Designing a minibinder against a Methanobacterium protein

A tryptophan ends the target chain and sits in a binding site made of helices, strands and loops. The target is a SMODS-associated and fused to various effectors domain-containing protein from Methanobacterium, possibly just one domain of it.

Target sequence: MITLVTNIENSHFEEALTKTKAQKVVFVYEYLDDKDKFKTLFSDLDLPGDHELEYHHQSPDDLKIASEQLKKILSITFNESSDIYFALKPGALGLHILEAAKEFDIKSIKRIYVIQGDKLDDFKACVW

Starting binder, 67 residues: RVEEQYEAFMASGLATPDTARRARRVYEDWRRRRAERGGENEADDQAAMTRLLPLGIEALQEIARRQ

Backbone model:
């Protein structure tokens, strides 16, 4: 199963989903507005086929609790997925996601995409 | 925002000797520009935050090579 882990709630998400062909999306967010924006965005895409969606709130006020929650989320993701992709926007949450990922089989991460300026840049993880 | 991301980076396991040095340089450059401008500048903030996330990816790549 191909899983995309992301905190992107804008049009760059569509690009990431298209490039990865992920069947499952794990969306991590700090604010309810970001979750609402993502739900609207995903609904508007009207994609063919079934996608499994997970939503995980990570409070910006308690980084220690957020770190343990992220490790639990990623433990499931790494255990169930054959291919893992990350698509991240700049900010502390993206760093916390990467920091949590270091505890697992990092070589399972095929690519990491990052918003840089107005582009979604590809950082190839397969050179591990 | 930049300060928060920098502090998160430096407190994390992503701060290897190399990536910590490079993150500090990004932070110091950002602070110098902010001082020169006399305040916040969104473009400078965006540039600094954009530079910090790839350093986290490089740290993860280094950790993967050691596994």
């Amino acid at each position: 199963m191909i899983t995309l882990v992301t905190n992107i709630e804008n049009s760059h998400f569509e690009e990431a989903l298209t490039k990865t062909k992920a069947q499952k999306v794990v969306f991590v967010y700090e604010y309810l507005d970001d979750k609402d924006k993502f739900k609207t965005l995903f609904s508007d895409l009207d994609l063919p086929g079934d996608h499994e969606l997970e939503y995980h709130h990570q409070s910006p006020d308690d980084l220690k609790i957020a770190s343990e929650q992220l490790k639990k989320i990623l433990s499931i993701t790494f255990n169930e997925s054959s291919d893992i992709y990350f698509a991240l926007k700049p900010g502390a949450l993206g760093l916390h996601i990467l920091e949590a990922a270091k505890e697992f089989d990092i070589k399972s991460i095929k690519r990491i995409y990052v918003i840089q300026g107005d582009k979604l840049d590809d950082f190839k993880a397969c050179v591990w | 925002r930049v300060e928060e991301q920098y502090e998160a980076f430096m407190a994390s396991g992503l701060a290897t000797p190399d990536t910590a040095r490079r993150a500090r340089r990004v932070y110091e450059d950002w602070r110098r520009r902010r001082a020169e401008r006399g305040g916040e500048n969104e473009a400078d903030d965006q540039a600094a935050m954009t530079r910090l996330l790839p350093l986290g990816i490089e740290a993860l790549q280094e950790i993967a090579r050691r596994q």

All structures and binding effects here are computed, and none is measured. At the start, the binder's first helix and the following loop lie against the target helix bearing L95 and E99. The binder's third helix runs from the target's Q116 toward that last tryptophan, W128. Each design swaps one or two binder residues in the running best and is compared with it.

Design 1. L14Y + G56Y is predicted to bind far worse. Binder L14 rests on the target's L98 and E99, while binder G56 only grazes target L95 and L98. The variant has no reliable pose, so its contacts cannot be read. Two large rings may crowd the same stretch of helix, but neither can be blamed individually. The starting design stays the running best.

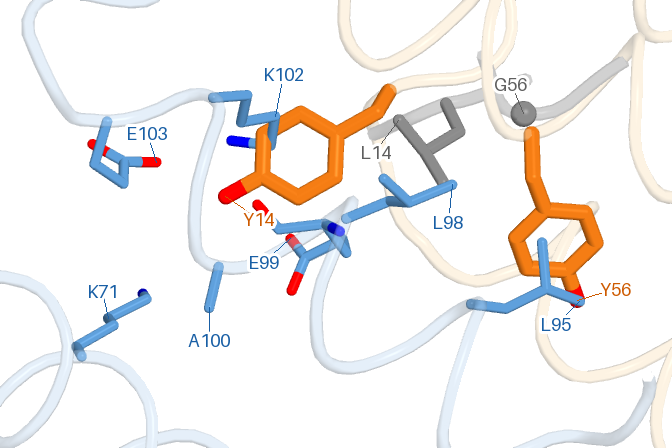
L14Y + G56Y laid onto the earlier pose near target L95, L98 and E99, with old side chains gray, new ones orange and target residues blue. Dashes in these pictures mark polar contacts in a single prediction; the description keeps to bonds found in a majority of the models.

Design 2. P54R is predicted to bind better. The proline, in the binder's third helix, lies against target F123. Arginine keeps that contact and adds a hydrogen bond to target Q116 and a salt bridge to target D121. The backbone of binder G13 also gains a hydrogen bond to target E99. These bonds may help, as may removing proline, which fits poorly within helices. This becomes the running best.

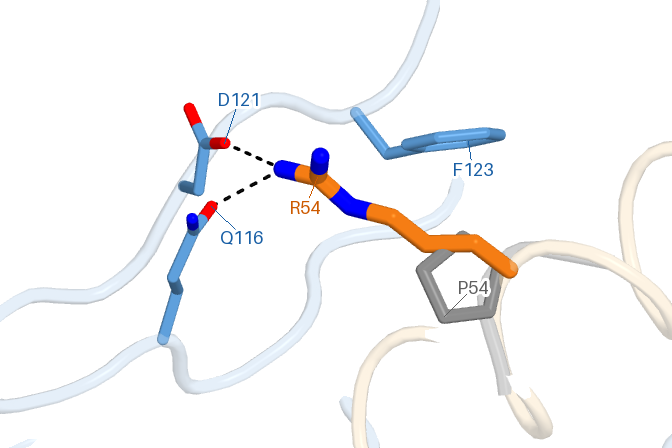
P54R with target Q116, D121 and F123.

Design 3. With G13V + L53M, predicted binding is much worse. In the binder's loop, valine keeps the backbone bond to target E99 and adds side-chain contact with E99 and K102. Methionine retains the leucine's target partners, L88, G94, L95 and V114, and adds P90. The contacts do not explain the loss, which could come from either swap. Both are dropped.

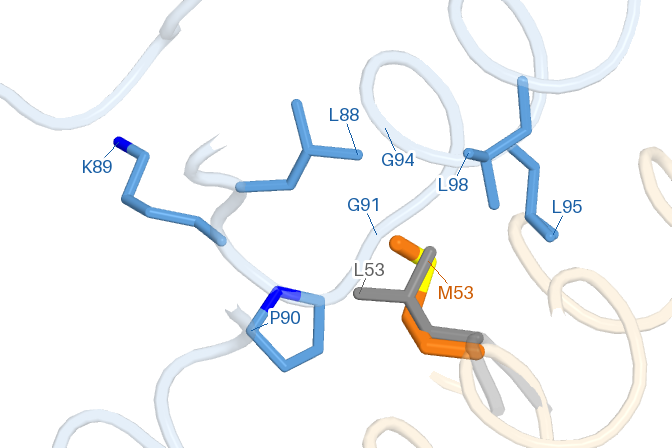
L53M with target L88, P90, G94 and L95.

Design 4. A8V improves predicted binding. The alanine, in the binder's first helix, scarcely reaches target A92, L95 and H96. Valine settles against L95 and H96, and binder E4 now meets target A92. The extra methyl groups probably fill a small gap beside the target helix. V8 joins R54 in the running best.

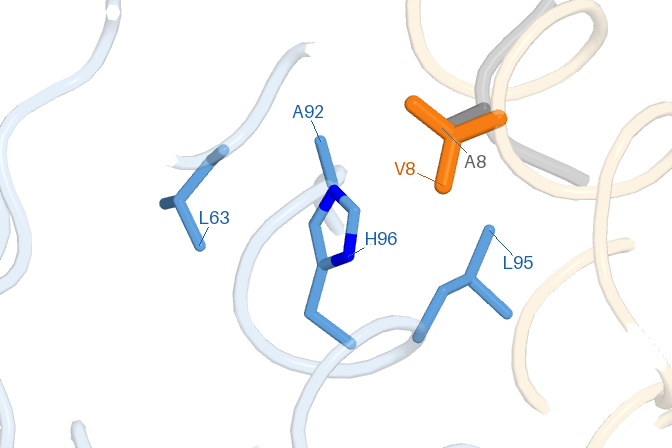
A8V with target A92, L95 and H96.

Design 5. M49E + R54N is predicted to bind better. Binder position 49 only brushes target P90, before and after. Asparagine keeps target F123 but gives up the arginine's bonds to Q116 and D121, so those are evidently dispensable here. Binder Q5, L14 and L53 gain target A92, L95 and P90 respectively, while Q5 loses a hydrogen bond to the target's G91 backbone and binder E4 leaves A92. A small reseating may explain the gain, but neither swap can take the credit alone. The running best now carries V8, E49 and N54.

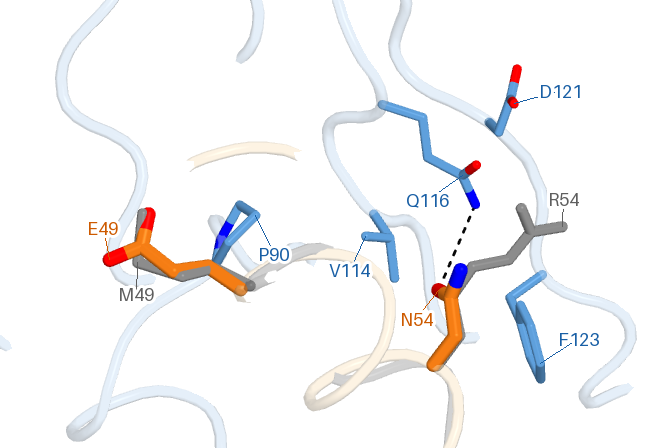
M49E + R54N with target P90, Q116, D121 and F123.

Design 6. L53A is predicted to bind worse. This leucine in the binder's third helix sits among target L88, P90, G94, L98 and V114, and alanine reaches only P90. Binder I57 picks up target V114 but loses L98. The smaller side chain probably leaves a hydrophobic pocket underfilled, and leucine stays.

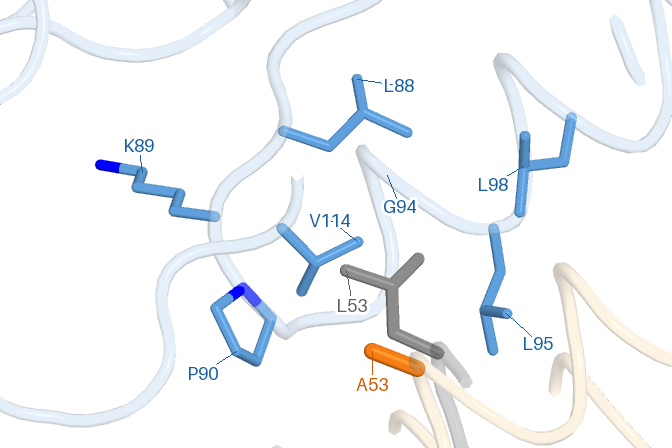
L53A with target L88, P90, G94, L98 and V114.

Design 7. Predicted binding is worse after Q67A. The binder's final glutamine hydrogen-bonds to the backbone of target F104 and leans on target I106. Alanine makes no lasting contact. A long side chain with an amide tip seems to secure this end of the binder, so Q67 is kept.

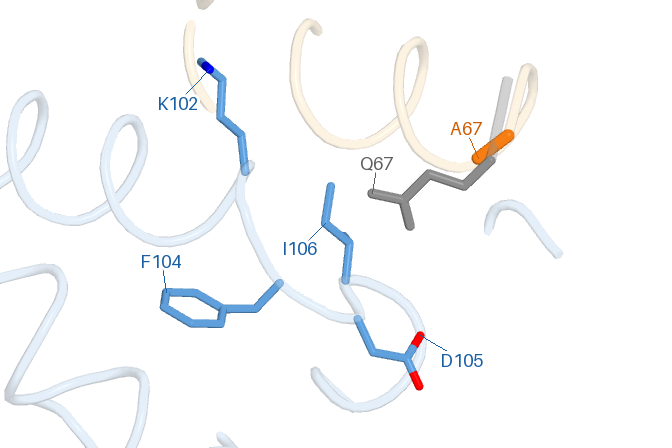
Q67A with target F104 and I106.

Design 8. L53Y + Q61R is predicted to bind much worse. Tyrosine touches the same target residues as leucine, though it brings a rigid ring and a hydroxyl to a greasy pocket. Further along the helix, binder Q61 hydrogen-bonds to the target's K124 backbone and rests on W128, and arginine trades both for contact with C126. Binder Q5, L14 and I57 also lose contacts along the target helix. Either swap could be responsible, and neither is kept.

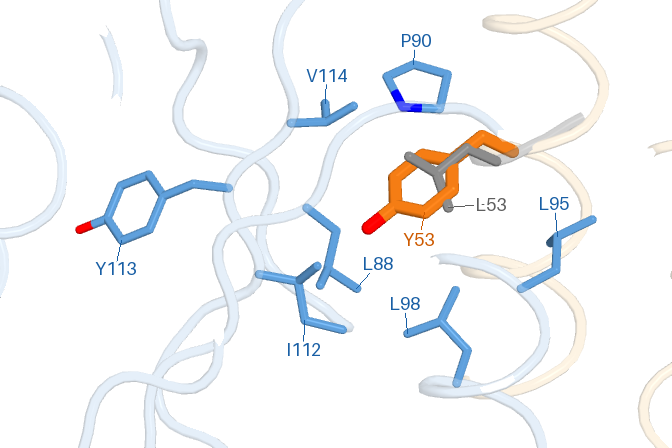
L53Y with target L88, P90, L98 and V114.

Design 9. For L14Q + L53F, the prediction is far worse binding. Binder L14 covers target L95, L98 and E99. Glutamine still touches E99 and hydrogen-bonds to the L95 backbone, but leaves L98. Phenylalanine keeps the pocket contacts and adds target L95, while binder I57 loses target L98 and binder G13 loses its bond to E99. Lost hydrophobic cover and a crowded pocket are both plausible causes. The pair is discarded.

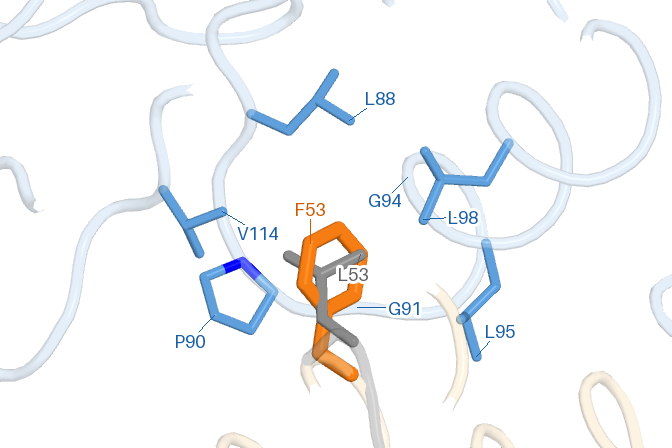
L53F with target L88, P90, G94, L95, L98 and V114.

Design 10. G13Y is predicted to bind far worse. Tyrosine lies against target K102, but the binder loop's backbone bond to target E99 disappears. Valine kept that bond in design 3, so its loss may not be the whole story. Glycine allows backbone angles that other residues find costly, and the loop may depend on that freedom. G13 remains.

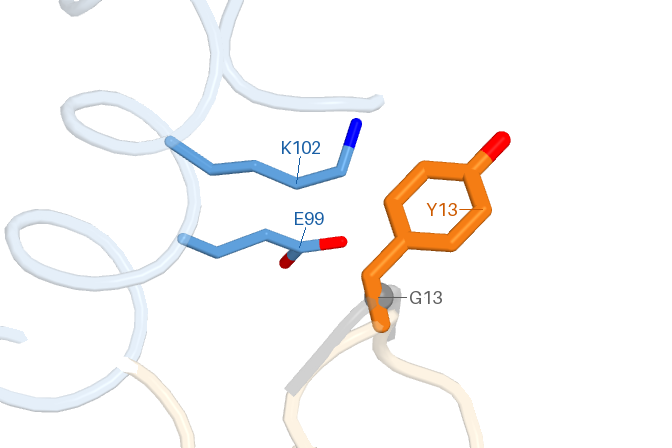
G13Y with target E99 and K102.

Design 11. L53W + A64W gives much worse predicted binding. Binder W53 loses target L88 and L98, reaches K89 and L95, and hydrogen-bonds to the I115 backbone. Binder A64, in the third helix, fits against target I106, K107 and W128, whereas W64 meets A101, K102, I106 and I112. The pose shifts, taking binder Q5 and V8 off target L95. Binder E7 gains a salt bridge to target K64, but binder E4 nears the like-charged target E30. The added bulk probably displaces the binder, and both swaps are dropped.

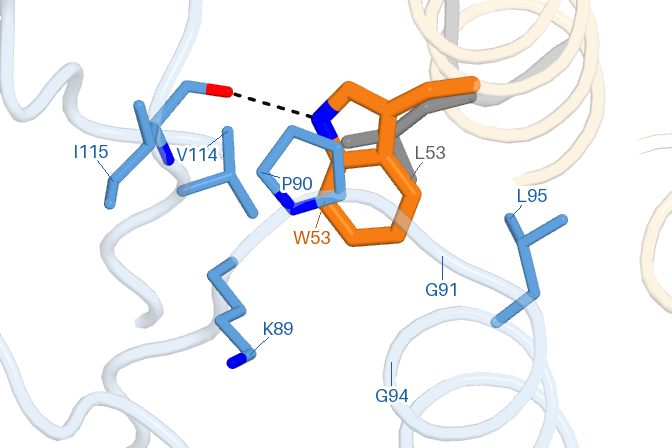
L53W with target K89, P90, L95 and I115, the old binder laid onto the new pose.

Design 12. Q5L is predicted to bind worse. In the binder's first helix, leucine touches target G91, A92 and L95, just as glutamine does. Farther away, binder E58 loses target F123. The local contacts offer no explanation, but a greasier side chain is clearly no automatic gain. Q5 stays.

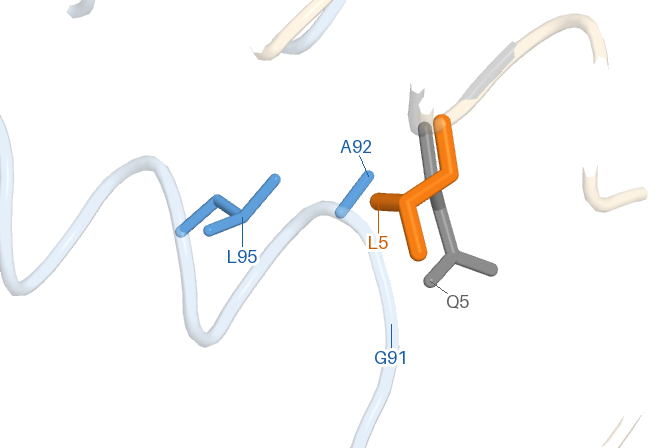
Q5L with target G91, A92 and L95.

Design 13. L14S makes predicted binding far worse. Serine hydrogen-bonds to target E99 but gives up the leucine's hold on L95 and L98, and binder G13 loses its backbone bond to E99. An exposed hydrogen bond competes with water and probably cannot repay the loss of close-fitting nonpolar contact. Leucine is retained.

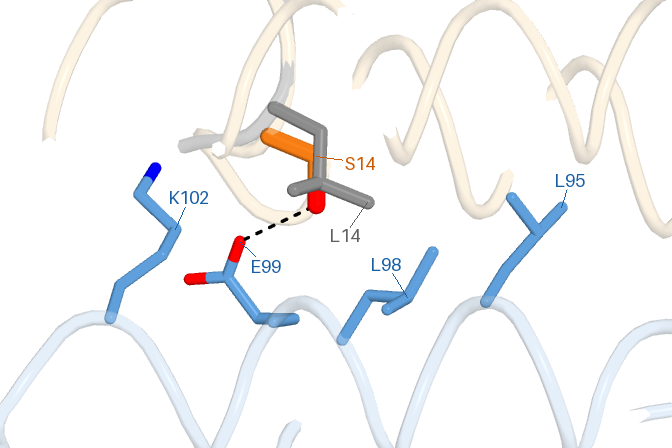
L14S with target L95, L98 and E99.

Design 14. L60F is also predicted to bind much worse. From the binder's third helix, L60 contacts target L98, K102, I106 and W128. Phenylalanine adds A101, I109 and I112 but leaves W128, and binder I57 loses target L98. The ring may wedge into the site at the expense of the surrounding fit. The running best is unchanged.

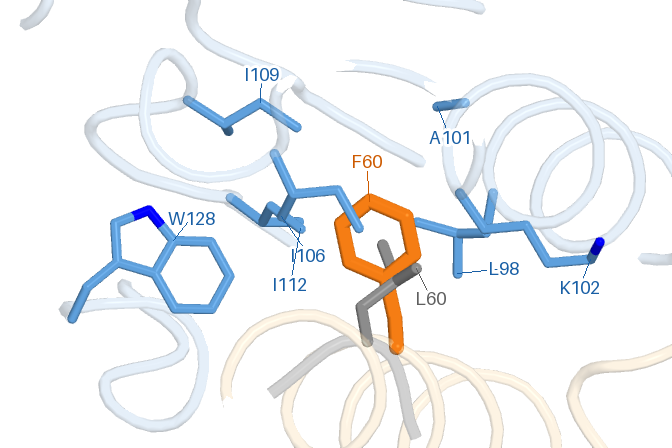
L60F with target L98, I106, I109, I112 and W128.

Design 15. With I57M + A64R, the binder is predicted to bind far worse. Binder I57 bridges target L98, I112 and F123. Methionine keeps only I112 of these and turns to V114 and C126. Arginine holds target I106 and W128 and hydrogen-bonds to the I109 backbone, but leaves K107. Binder L14 and N54 lose target L95 and F123 respectively. The longer side chains may disturb the helix's seating, though their effects cannot be separated. Neither is carried forward.

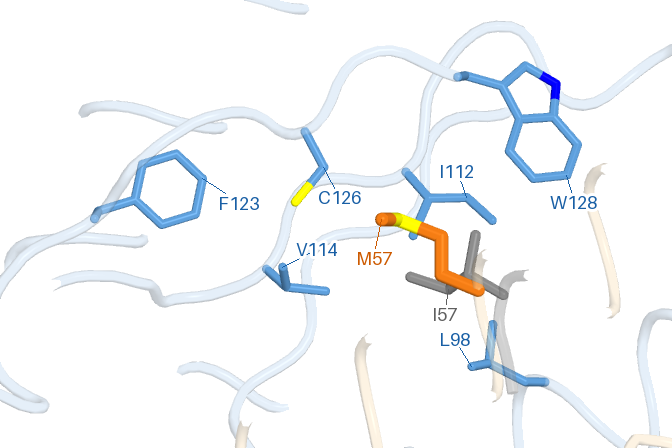
I57M with target L98, I112, V114, F123 and C126.

Design 16. L14M is predicted to bind far worse. Methionine touches the same target residues as leucine, L95, L98 and E99, so the contacts do not account for the drop. Taken with serine, it suggests that this loop position needs leucine's branched shape as well as its hydrophobicity. L14 stays.

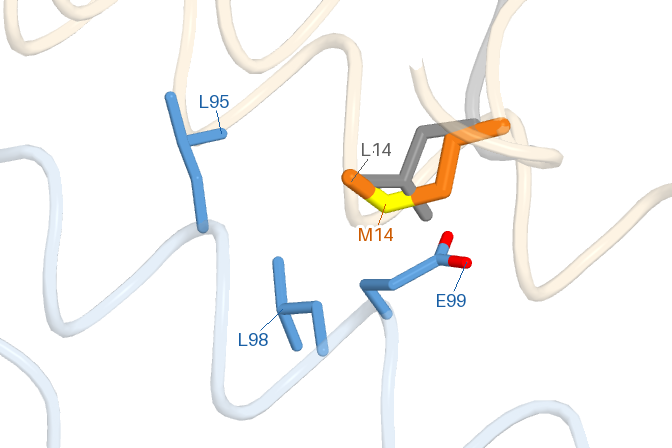
L14M with target L95, L98 and E99.

Design 17. L53W on its own yields much worse predicted binding. Tryptophan keeps all the leucine's target partners, adds K89 and L95, and hydrogen-bonds to the I115 backbone. However, binder G13, L14 and T50 lose their links to target E99, L95 and Q116 respectively, and binder E4 again approaches target E30. An oversized ring probably pries at the rest of the interface. The swap is not kept.

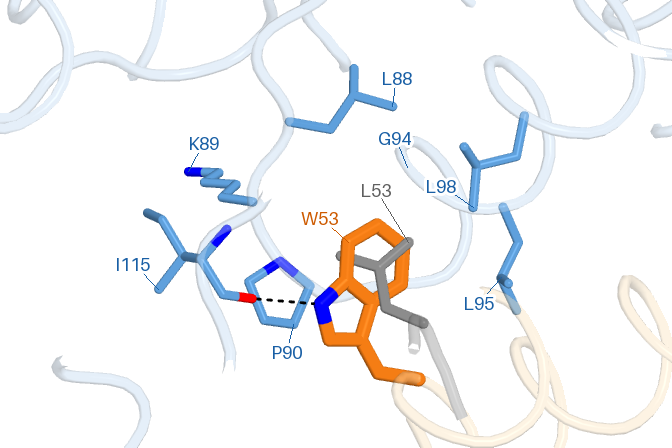
L53W with target L88, K89, P90, L95 and I115.

Design 18. Q5F + T50V is predicted to bind much worse. Phenylalanine keeps target G91 and L95 but loses A92. In the binder's third helix, valine keeps the threonine's contact with target Q116 and adds P90, which binder L53 loses. Both swaps replace polar groups with nonpolar ones, but these modest contact changes do not show which is costly. Both are dropped.

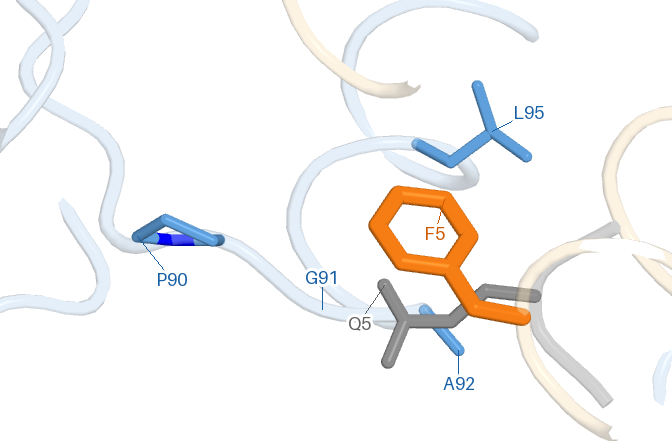
Q5F with target G91, A92 and L95.

The best design overall is design 5, which differs from the start by A8V + M49E + P54N. It has a confidently modelled interface and is predicted to bind far better than the starting binder.

Final sequence: RVEEQYEVFMASGLATPDTARRARRVYEDWRRRRAERGGENEADDQAAETRLLNLGIEALQEIARRQ

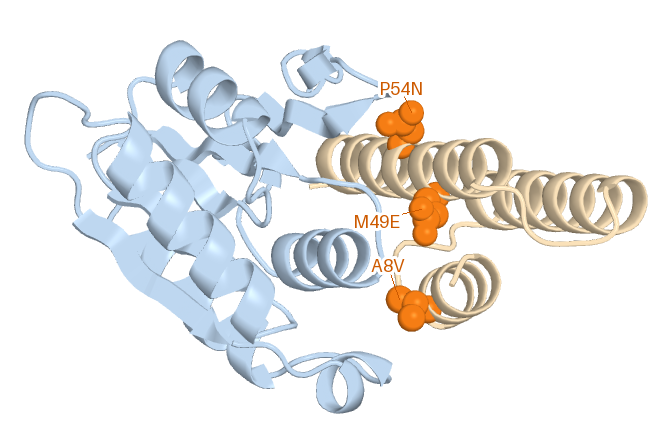
The final complex, with the target pale blue, the binder pale orange and the side chains that differ from the start as orange spheres.

The predictions favor medium-sized, branched hydrophobic side chains at the heart of this interface. Binder L53 fills the pocket around target L88, P90 and V114, L14 covers target L95 and L98, and L60 spans target L98 to W128. Binder V8 improves the modelled fit against target L95 and H96. Binder I57, on target I112 and F123, and the small A64, beside target W128, also belong to this surface, though each was changed only in a pair.

Around that core, the predictions favor glycine at binder position 13, with its backbone bonded to target E99, and glutamine at binder positions 5 and 67. Binder Q61 also bonds to the target backbone, but was never tested alone. At binder position 54, they favor arginine over proline, and asparagine with E49 over that, so a salt bridge appears optional.

The changes to avoid, by these predictions, are aromatic rings at binder positions 13, 53 and 60, shrinking L53 or Q67, and replacing L14 even with methionine. Extra contacts repeatedly accompany worse predicted binding, so judge each swap by how well the whole interface still fits.